# What makes a nanobody better against an AMP-binding enzyme's C-terminal domain?

Our target is a bacterial protein, the C-terminal domain of an AMP-binding enzyme. Our binder is a nanobody, a single antibody domain of 121 residues. Every structure and every binding outcome here is computed, not measured.

Target sequence: MIISGGENVYCAEVENALASHAEILDAAVYGRADEKWGEVPVAAVVLRPGSTLDLDALRTFLDAHLARFKQPKAVVVLDVLPRNAGGKVIKSILRDRDPGSC

Starting binder sequence: EVQLVESGGGLVQAGGFLRLSCELRGSISRIYAMAWFRQAPGKEREFVAGMSYNTYYREFVKGRFTISRDNAKSTVYLQMSSLKPEDTAIYFCARWSYSGSGSLILIFQYWGRGTQVTVSS

Modelled complex:
Amino acid sequence: MIISGGENVYCAEVENALASHAEILDAAVYGRADEKWGEVPVAAVVLRPGSTLDLDALRTFLDAHLARFKQPKAVVVLDVLPRNAGGKVIKSILRDRDPGSC
Amino acid sequence: EVQLVESGGGLVQAGGFLRLSCELRGSISRIYAMAWFRQAPGKEREFVAGMSYNTYYREFVKGRFTISRDNAKSTVYLQMSSLKPEDTAIYFCARWSYSGSGSLILIFQYWGRGTQVTVSS
């Protein structure tokens, strides 16, 4: 769970919405520290082979599937999501490698 | 096609110096951030140093390593001094590009293949 501007954002809801996207193969949502909002959602996504992700189409998709405050502020396209032996995404690795944390 | 190519690694004695380079081959506009990571055998890849508007360093390298860039050569550098055996690792450069603004940015991550740094005691 992420608290953004005093609102609860549940990662699974955002992840499920992103997973319904035709170009997105895998998605994980984590929090990024933000001076204005306390914390904001960031999505790490893996695209289907040969796919691209159009920014305007992504904005339209998110507006159709999620309330604005639940939408990620950034979507980071990765080759693979880091997972443990049990198959769970290791979000601490995503946060440590987040370009916004540098 | 975008390619990041690291060079400058090698074998050096403790207390020594190395300068790593990371050249961008291809074209990326709107660079968001650049960074060096390292990975020792059996460990996870960890952040070392990064730059955007500011520079950032992990505590274990502060005062010893300096990140810099040469935009004309599309190259990022890691100047390493006072090297220790625990600095032994494969060093990877990373770059992030972005599109969008305001409420949503879309970020693409690029990694190099890495360069080996070995520091003997």

Residues are counted sequentially along each chain, not by an antibody numbering scheme.

How does the starting design sit? Most of its predicted contacts come from CDR3, the longest of the three binding loops. Leu104 lies against the target's Leu55, Leu58, Arg59 and Leu62, while Leu106 covers Leu53, Leu55 and Val75. Ile105 and Ile107 pair backbone to backbone with the target strand around Lys73, Val75 and Val77. Ile107 also touches Val76 and Pro99, Phe108 meets Val77, and Gln109 rests on Leu78. Near the target's C-terminal end, Tyr32 of CDR1 and Trp96 of CDR3 pack against Pro99, and Tyr56 of CDR2 and Phe47 of the framework meet Cys102. Framework residues Phe37 and Arg45 lie near Arg97, where Arg45 brings a like charge.

In each round, edits go into the working design, the best binder so far, and we ask what the prediction says.

## 1. Round 1: M34S, Y53R, S101R

Met34 in CDR1 and Tyr53 in CDR2 have no steady contact with the target. Ser101 in CDR3 makes a hydrogen bond to Arg59 through its backbone. If M34S, Y53R and S101R went into the binder, would the complex be more or less stable?

Result: More stable, by prediction, and plainly so. The three edits are carried into the working design. Yet Ser34 and Arg53 still touch nothing steadily, and Arg101 only grazes Arg59, a residue of like charge. Elsewhere, Tyr32 gains Gly100 and Phe47 loses Cys102. These contacts don't explain the gain, and no single edit can claim it.

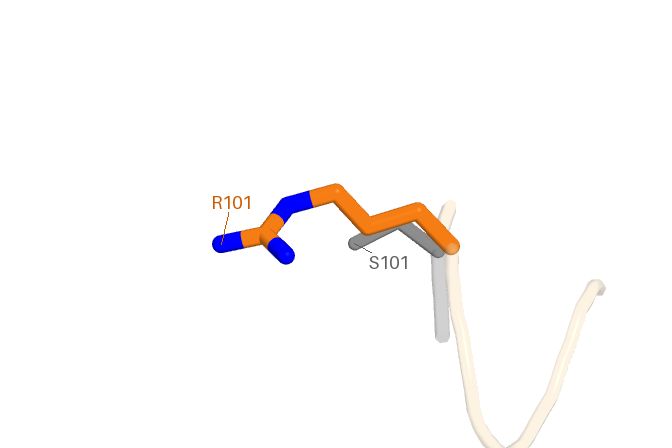
Close-up of S101R, with the old side chain gray and the new one orange; target residues would be blue, but none is close enough to be drawn. Throughout, dashed lines are the polar contacts of just the one model drawn; the text goes by what most predictions agree on, which may be fewer bonds.

## 2. Round 2: A33V, L104R, L106D

Ala33 in CDR1 lightly touches Pro99. Leu104 packs against Leu55, Leu58, Arg59 and Leu62, and Leu106 against Leu53, Leu55 and Val75. Hypothetically, would A33V, L104R and L106D together make this binder worse at binding the target or better?

Result: Far worse, the model predicts, so the working design stays as it was. No reliable placement emerges for the variant, and its new contacts can't be read. A likely reason is that two charged side chains replace greasy ones on a largely greasy patch, with Arg104 also facing the like charge of Arg59.

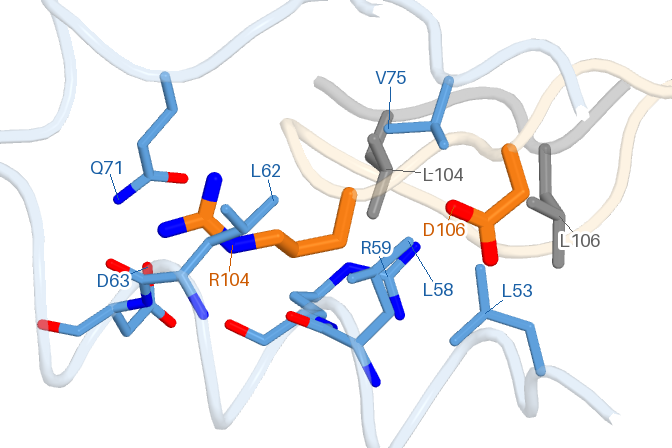
Close-up of L104R and L106D, laid onto the earlier design's pose, with target residues Leu53, Leu58, Arg59, Leu62, Asp63, Gln71 and Val75.

## 3. Round 3: Y56N

Tyr56 in CDR2 packs against Cys102, the last target residue shown. Would the binder bind better or worse after Y56N, which swaps a large aromatic side chain for a small polar one?

Result: Better, according to the prediction, and by a plain margin. Y56N joins the working design. Asn56 itself makes only light contact with Ser101 and Cys102. Its neighbours change more: Ala33 and Trp96 now pack against Cys102, though Tyr32 lets go of Gly100. Perhaps the smaller side chain leaves room for those neighbours.

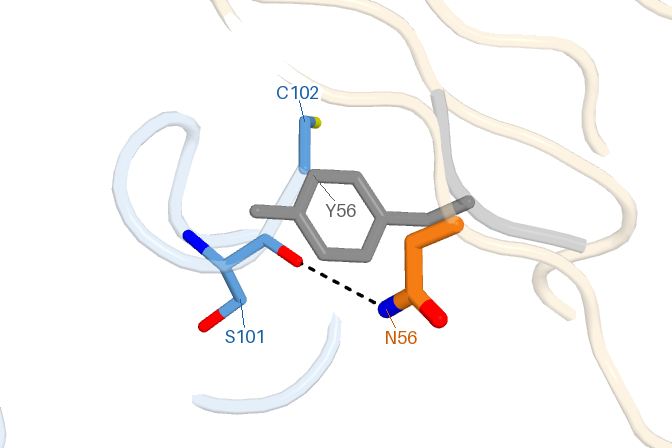
Close-up of Y56N, with target residues Ser101 and Cys102.

## 4. Round 4: Y32V, S99T, S103D

Tyr32 packs against Pro99. In CDR3, Ser99 brushes Leu55, and Ser103 lies lightly against Arg59, Pro72 and Lys73. With Y32V, S99T and S103D in place, would the complex be more or less stable?

Result: Far less stable, in the model's estimate; the working design is unchanged. Asp103 does form salt bridges with Arg59, Arg68 and Lys73. But Val32 has no steady contact, Ala33 loses Cys102, and Thr99 touches just what Ser99 did. The missing aromatic contact at Pro99 may cost more than the new charge pairs return, though the edits were not separated.

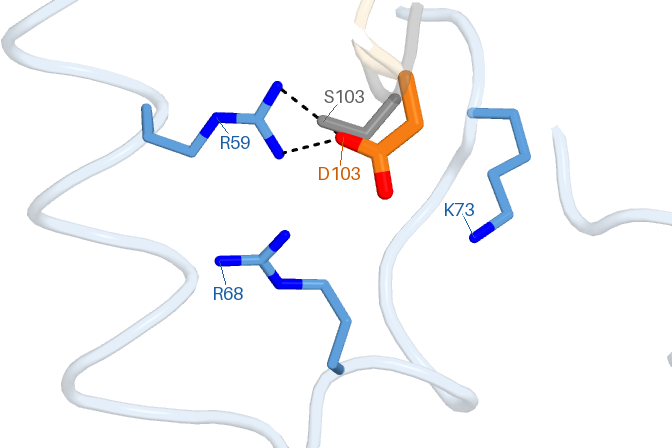
Close-up of S103D, with target residues Arg59, Arg68 and Lys73.

## 5. Round 5: I105E

Ile105 in CDR3 pairs through its backbone with Lys73 and Val75. Hypothetically, would I105E, a negative charge in place of a greasy side chain, make this binder better or worse at binding the target?

Result: Far worse, as predicted, and this edit stands alone. The working design keeps Ile105. Glu105 gains salt bridges with Arg32 and Arg97, and its backbone now pairs with Val75 and Val77. However, the whole pose shifts and Ala33 loses Cys102. The new charge pairs probably come at the expense of the earlier fit.

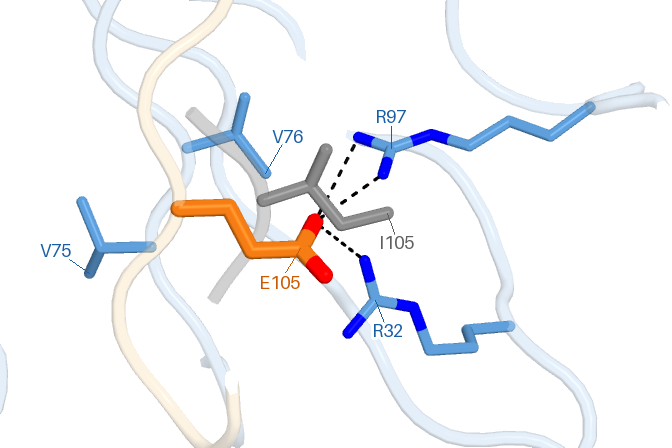
Close-up of I105E, the old binder laid onto the new pose, with target residues Arg32, Val75, Val76 and Arg97.

## 6. Round 6: S52N

Ser52 in CDR2 uses its side chain to hydrogen-bond with the backbone of Cys102. Would the binder bind better or worse after S52N?

Result: Neither; predicted binding stays about the same, and the working design is kept. Asn52 makes the same kind of hydrogen bond to Cys102. Around it, Tyr32 gains Gly100, Phe47 gains Cys102, and Ala33 moves from Cys102 to Pro99. One small polar side chain seems able to stand in for another here.

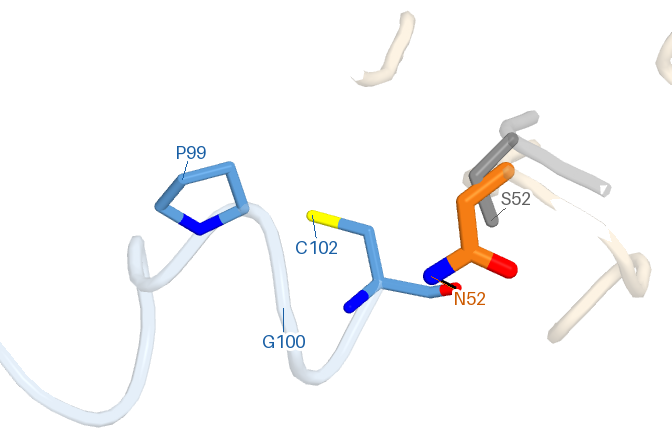
Close-up of S52N, with target residues Pro99, Gly100 and Cys102.

## 7. Round 7: A33I, S34T, F108L

Ala33 packs against Cys102, Ser34 has no steady contact, and Phe108 in CDR3 packs against Val77. If A33I, S34T and F108L went in together, would the complex be more or less stable?

Result: Much less stable, the prediction says, so the working design stands. Ile33 now meets Pro99, Thr34 still touches nothing steadily, and Leu108 keeps Val77. Arg45 gains Arg97 and Phe47 gains Cys102, while Tyr32 loses Pro99. That last loss may matter, but the contacts don't account for so large a drop.

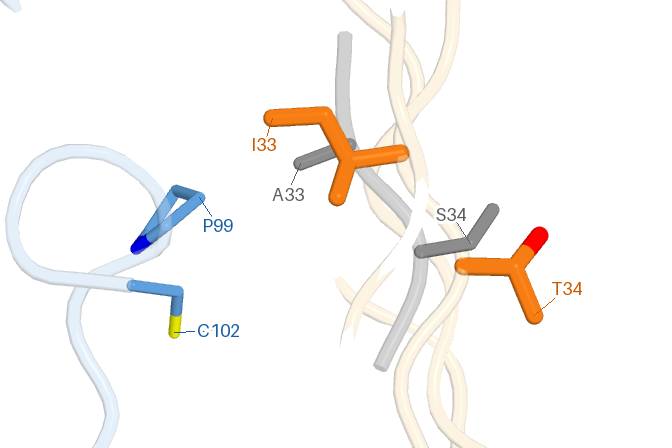
Close-up of A33I and S34T, with target residues Pro99 and Cys102.

## 8. Round 8: I107F

Ile107 in CDR3 pairs through its backbone with Val75 and Val77, and packs against Val76 and Pro99. Hypothetically, would I107F make this binder worse at binding the target or better?

Result: Far worse, in prediction, from this edit alone. The working design keeps Ile107. The model cannot settle on a placement, so no new contacts can be trusted. Phenylalanine is greasy too, so greasiness alone is evidently not enough; the site may be strict about side-chain shape.

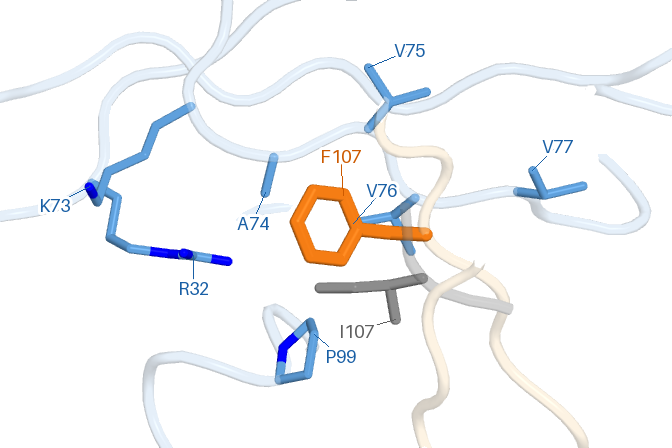
Close-up of I107F, laid onto the earlier design's pose, with target residues Arg32, Lys73, Ala74, Val75, Val76, Val77 and Pro99.

## 9. Round 9: N56Y, S97G, S103D

N56Y restores the starting residue at a position where asparagine lightly touches Ser101 and Cys102. Ser97 in CDR3 has no steady contact, and Ser103 lies lightly against Arg59, Pro72 and Lys73. Would the binder bind better or worse after N56Y, S97G and S103D?

Result: Much worse, apparently, by the model's reckoning; the working design is retained. Tyr56 packs against Cys102 again, but Ala33 and Trp96 both lose that residue. Gly97 touches nothing steadily. Asp103 forms salt bridges with Arg59, Arg68 and Lys73, which evidently don't rescue the trio. The large tyrosine may be displacing its neighbours, but the blame can't be divided.

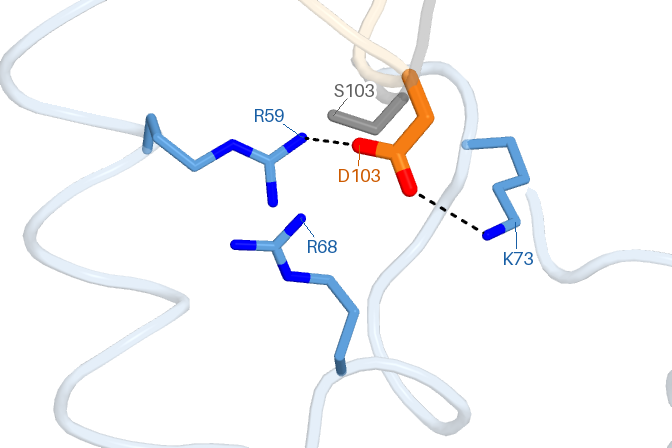
Close-up of S103D, with target residues Arg59, Arg68 and Lys73.

## 10. Round 10: Y32F, S52A, L106K

Tyr32 packs against Pro99, Ser52 hydrogen-bonds through its side chain to the backbone of Cys102, and Leu106 packs against Leu53 and Val75. With Y32F, S52A and L106K, would the complex be more or less stable?

Result: Far less stable, by prediction, and the working design remains. The variant has no dependable pose. Alanine cannot supply the side-chain hydrogen bond of Ser52, and Lys106 would bring a charge to a greasy spot. Either could contribute.

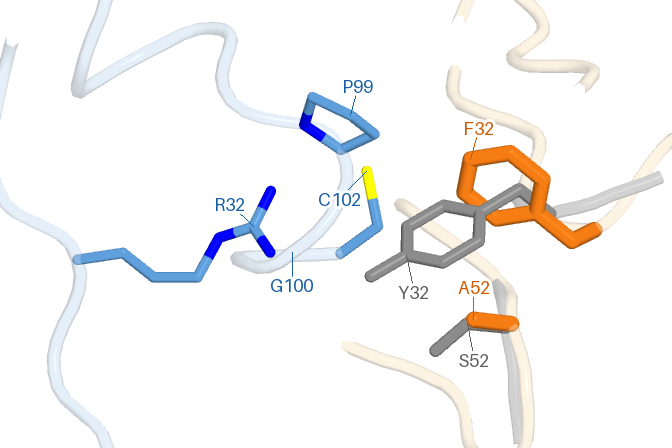
Close-up of Y32F and S52A, laid onto the earlier design's pose, with target residues Arg32, Pro99, Gly100 and Cys102.

## 11. Round 11: Y32E, G50S, L106F

Tyr32 packs against Pro99, Gly50 in CDR2 skims Cys102, and Leu106 covers Leu53 and Val75. Hypothetically, would Y32E, G50S and L106F make this binder better or worse at binding the target?

Result: Far worse, the model expects; the working design is not replaced. Phe106 reaches more of the target, packing against Leu53, Leu55, Leu58 and Val75, and Ser50 packs against Cys102. Tyr98 gains Pro99, Arg101 gains Leu55, and Leu104 trades Leu55 for Lys73. Against that, Glu32 has no steady contact, and Ala33 and Trp96 lose Cys102. Replacing an aromatic ring with a charge at position 32 may be part of the cost.

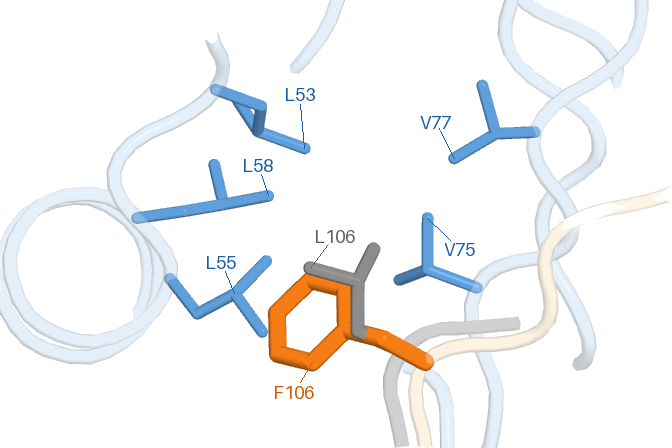
Close-up of L106F, with target residues Leu53, Leu55, Leu58, Val75 and Val77.

## 12. Round 12: I107L

Ile107 pairs with Val75 and Val77 through its backbone and packs against Val76 and Pro99. Would the binder bind better or worse after I107L, a swap between two greasy side chains of the same size?

Result: Far worse, the prediction suggests, again from a single edit. Ile107 stays in the working design. No placement is reliable enough to show new contacts. Since size and greasiness barely change, the branching of the side chain may be what counts.

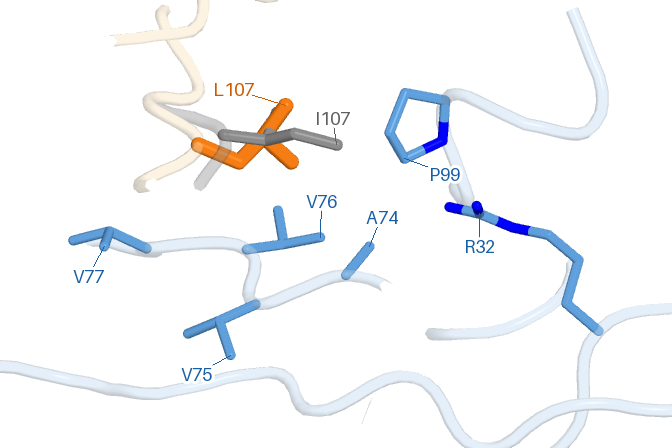
Close-up of I107L, laid onto the earlier design's pose, with target residues Arg32, Ala74, Val75, Val76, Val77 and Pro99.

## 13. Round 13: S99L

Ser99 in CDR3 just brushes Leu55. If S99L went into the binder, giving it a larger, greasy side chain, would the complex be more or less stable?

Result: About equally stable, as modelled, so the working design is left alone. Leu99 has the same light contact with Leu55. The extra greasy surface seems to find little to press against.

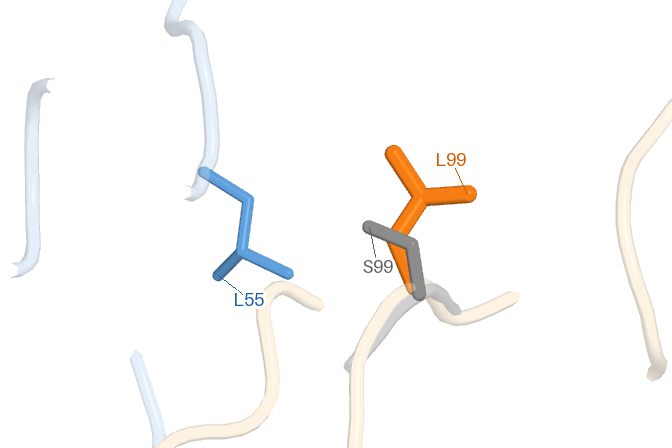
Close-up of S99L, with target residue Leu55.

## 14. Round 14: L104W, L106Y, Q109I

Leu104 packs against Leu55, Leu58, Arg59 and Leu62, and Leu106 against Leu53 and Val75. Gln109 pairs through its backbone with Val77 and rests on Leu78. Hypothetically, would L104W, L106Y and Q109I make this binder worse or better at binding the target?

Result: Far worse, by the model's prediction; the working design holds. The pose can't be trusted, so the new contacts are unknown. Two bulky aromatic side chains in place of leucines may crowd the site, but the edits came together.

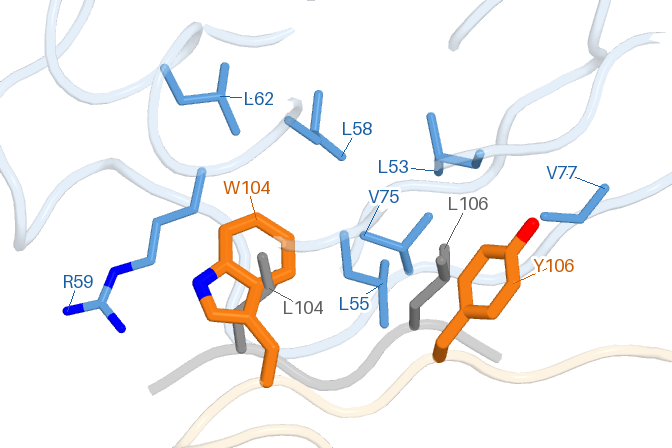
Close-up of L104W and L106Y, with target residues Leu53, Leu55, Leu58, Arg59, Leu62, Val75 and Val77.

## 15. Round 15: S52E, L104F, F108R

Ser52 hydrogen-bonds to the backbone of Cys102, Leu104 packs against Leu55, Leu58, Arg59 and Leu62, and Phe108 packs against Val77. Would the binder bind better or worse after S52E, L104F and F108R?

Result: Much worse, on the computed evidence, and the working design is kept. Phe104 retains all four contacts and adds Val75. But Glu52 loses the hydrogen bond and only skims Pro99, while Arg108 barely meets Val77. Phe47 gains Cys102, Ala33 loses it, and Gln109 gives up its backbone pairing with Val77. A charged side chain probably suits greasy Val77 poorly.

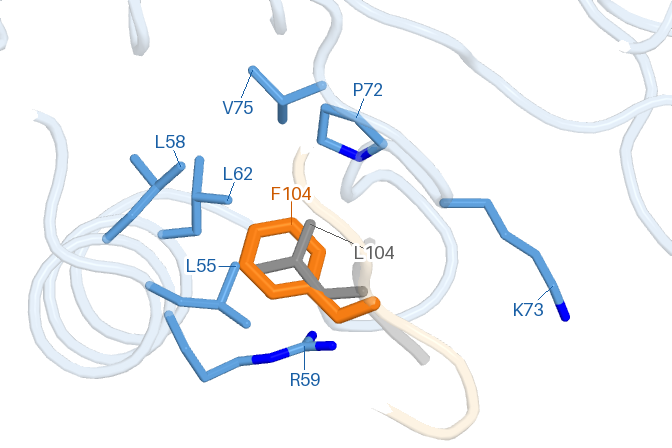
Close-up of L104F, with target residues Leu55, Leu58, Arg59, Leu62, Pro72, Lys73 and Val75.

## 16. Round 16: S52A, L104F, F108W

The same three positions change again, from the same starting contacts: Ser52 with Cys102, Leu104 with its leucines and Arg59, Phe108 with Val77. With S52A, L104F and F108W, would the complex be more or less stable?

Result: Less stable, in prediction, by a plain margin rather than a large one. The working design stays. Ala52 packs against Cys102 without the hydrogen bond, Phe104 again adds Val75, and Trp108 touches Leu47 as well as Val77. The lost hydrogen bond may outweigh the added packing.

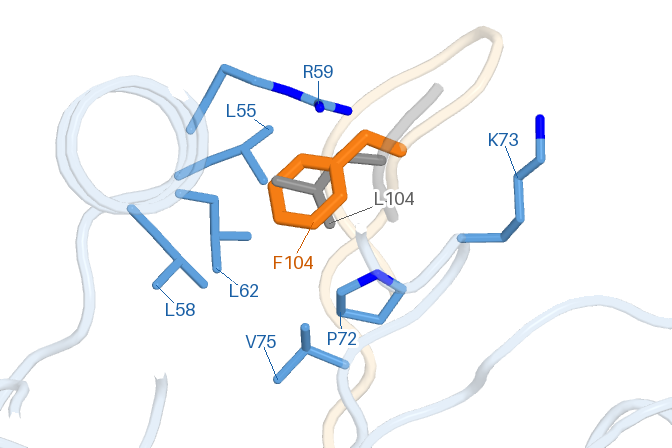
Close-up of L104F, with target residues Leu55, Leu58, Arg59, Leu62, Pro72, Lys73 and Val75.

## 17. Round 17: W96F, L104I, L106Y

Trp96 packs against Pro99 and Cys102, Leu104 against Leu55, Leu58, Arg59 and Leu62, and Leu106 against Leu53 and Val75. Hypothetically, would W96F, L104I and L106Y make this binder better or worse at binding the target?

Result: Far worse, the model predicts, and the working design is unchanged. It finds no pose worth reading. Phe96 is smaller than tryptophan and Tyr106 larger than leucine, so either contact may suffer, but the result can't be assigned to one edit.

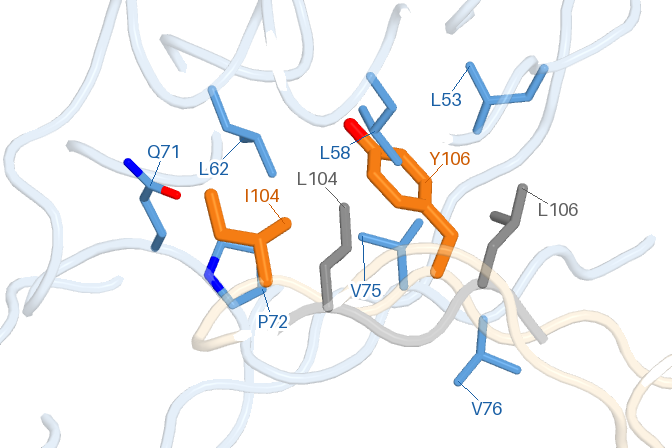
Close-up of L104I and L106Y, laid onto the earlier design's pose, with target residues Leu53, Leu58, Leu62, Gln71, Pro72, Val75 and Val76.

## The final design

The best design overall is the one left by round 3: the starting binder plus M34S, Y53R, S101R and Y56N. Its predicted binding is far better than the start's, and its modelled interface is confident.

Final binder sequence: EVQLVESGGGLVQAGGFLRLSCELRGSISRIYASAWFRQAPGKEREFVAGMSRNTNYREFVKGRFTISRDNAKSTVYLQMSSLKPEDTAIYFCARWSYSGRGSLILIFQYWGRGTQVTVSS

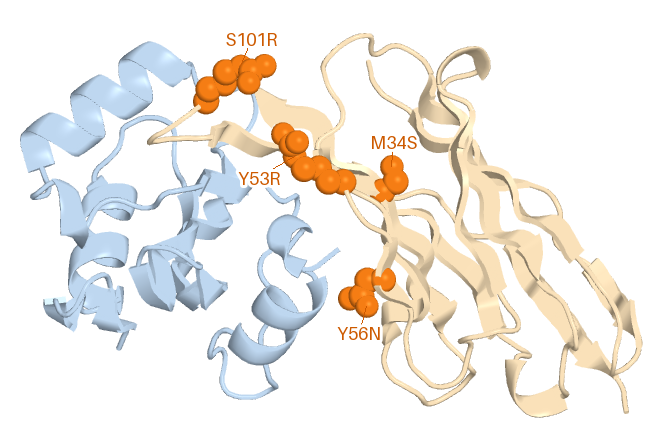
The whole final complex, with the target pale blue, the binder pale orange, and the side chains that differ from the start shown as orange spheres.

## What does this target want from a binder?

The predictions favor a CDR3 that pairs along the target strand from Lys73 to Val77 and fills the greasy surface beside it. Position 107 gives the firmest lesson: keep isoleucine, since phenylalanine and leucine each fail badly alone. At 105, avoid glutamate, whose salt bridges come with a shifted pose.

Positions 104 and 106 carry much of the greasy contact, and leucine is the safest choice at both. Every replacement appears in a losing set, including aromatic ones that gain contacts, but none was tested alone. The same caution covers Phe108, Trp96 and Gln109.

Around Pro99 and Cys102, the predictions favor tyrosine at 32, alanine at 33 and a small polar side chain at 52 that can hydrogen-bond to the backbone of Cys102. Serine and asparagine serve about equally at 52; the evidence for 32 and 33 comes only from combined edits. At 56, asparagine is predicted to beat tyrosine, perhaps by giving its neighbours room.

What should we avoid? Charges on the greasy patch, and faith in salt bridges for their own sake: S103D forms three in each of two losing sets. Position 99 tolerates leucine without benefit. Finally, the gain from M34S, Y53R and S101R is worth keeping as a set, but its cause remains open.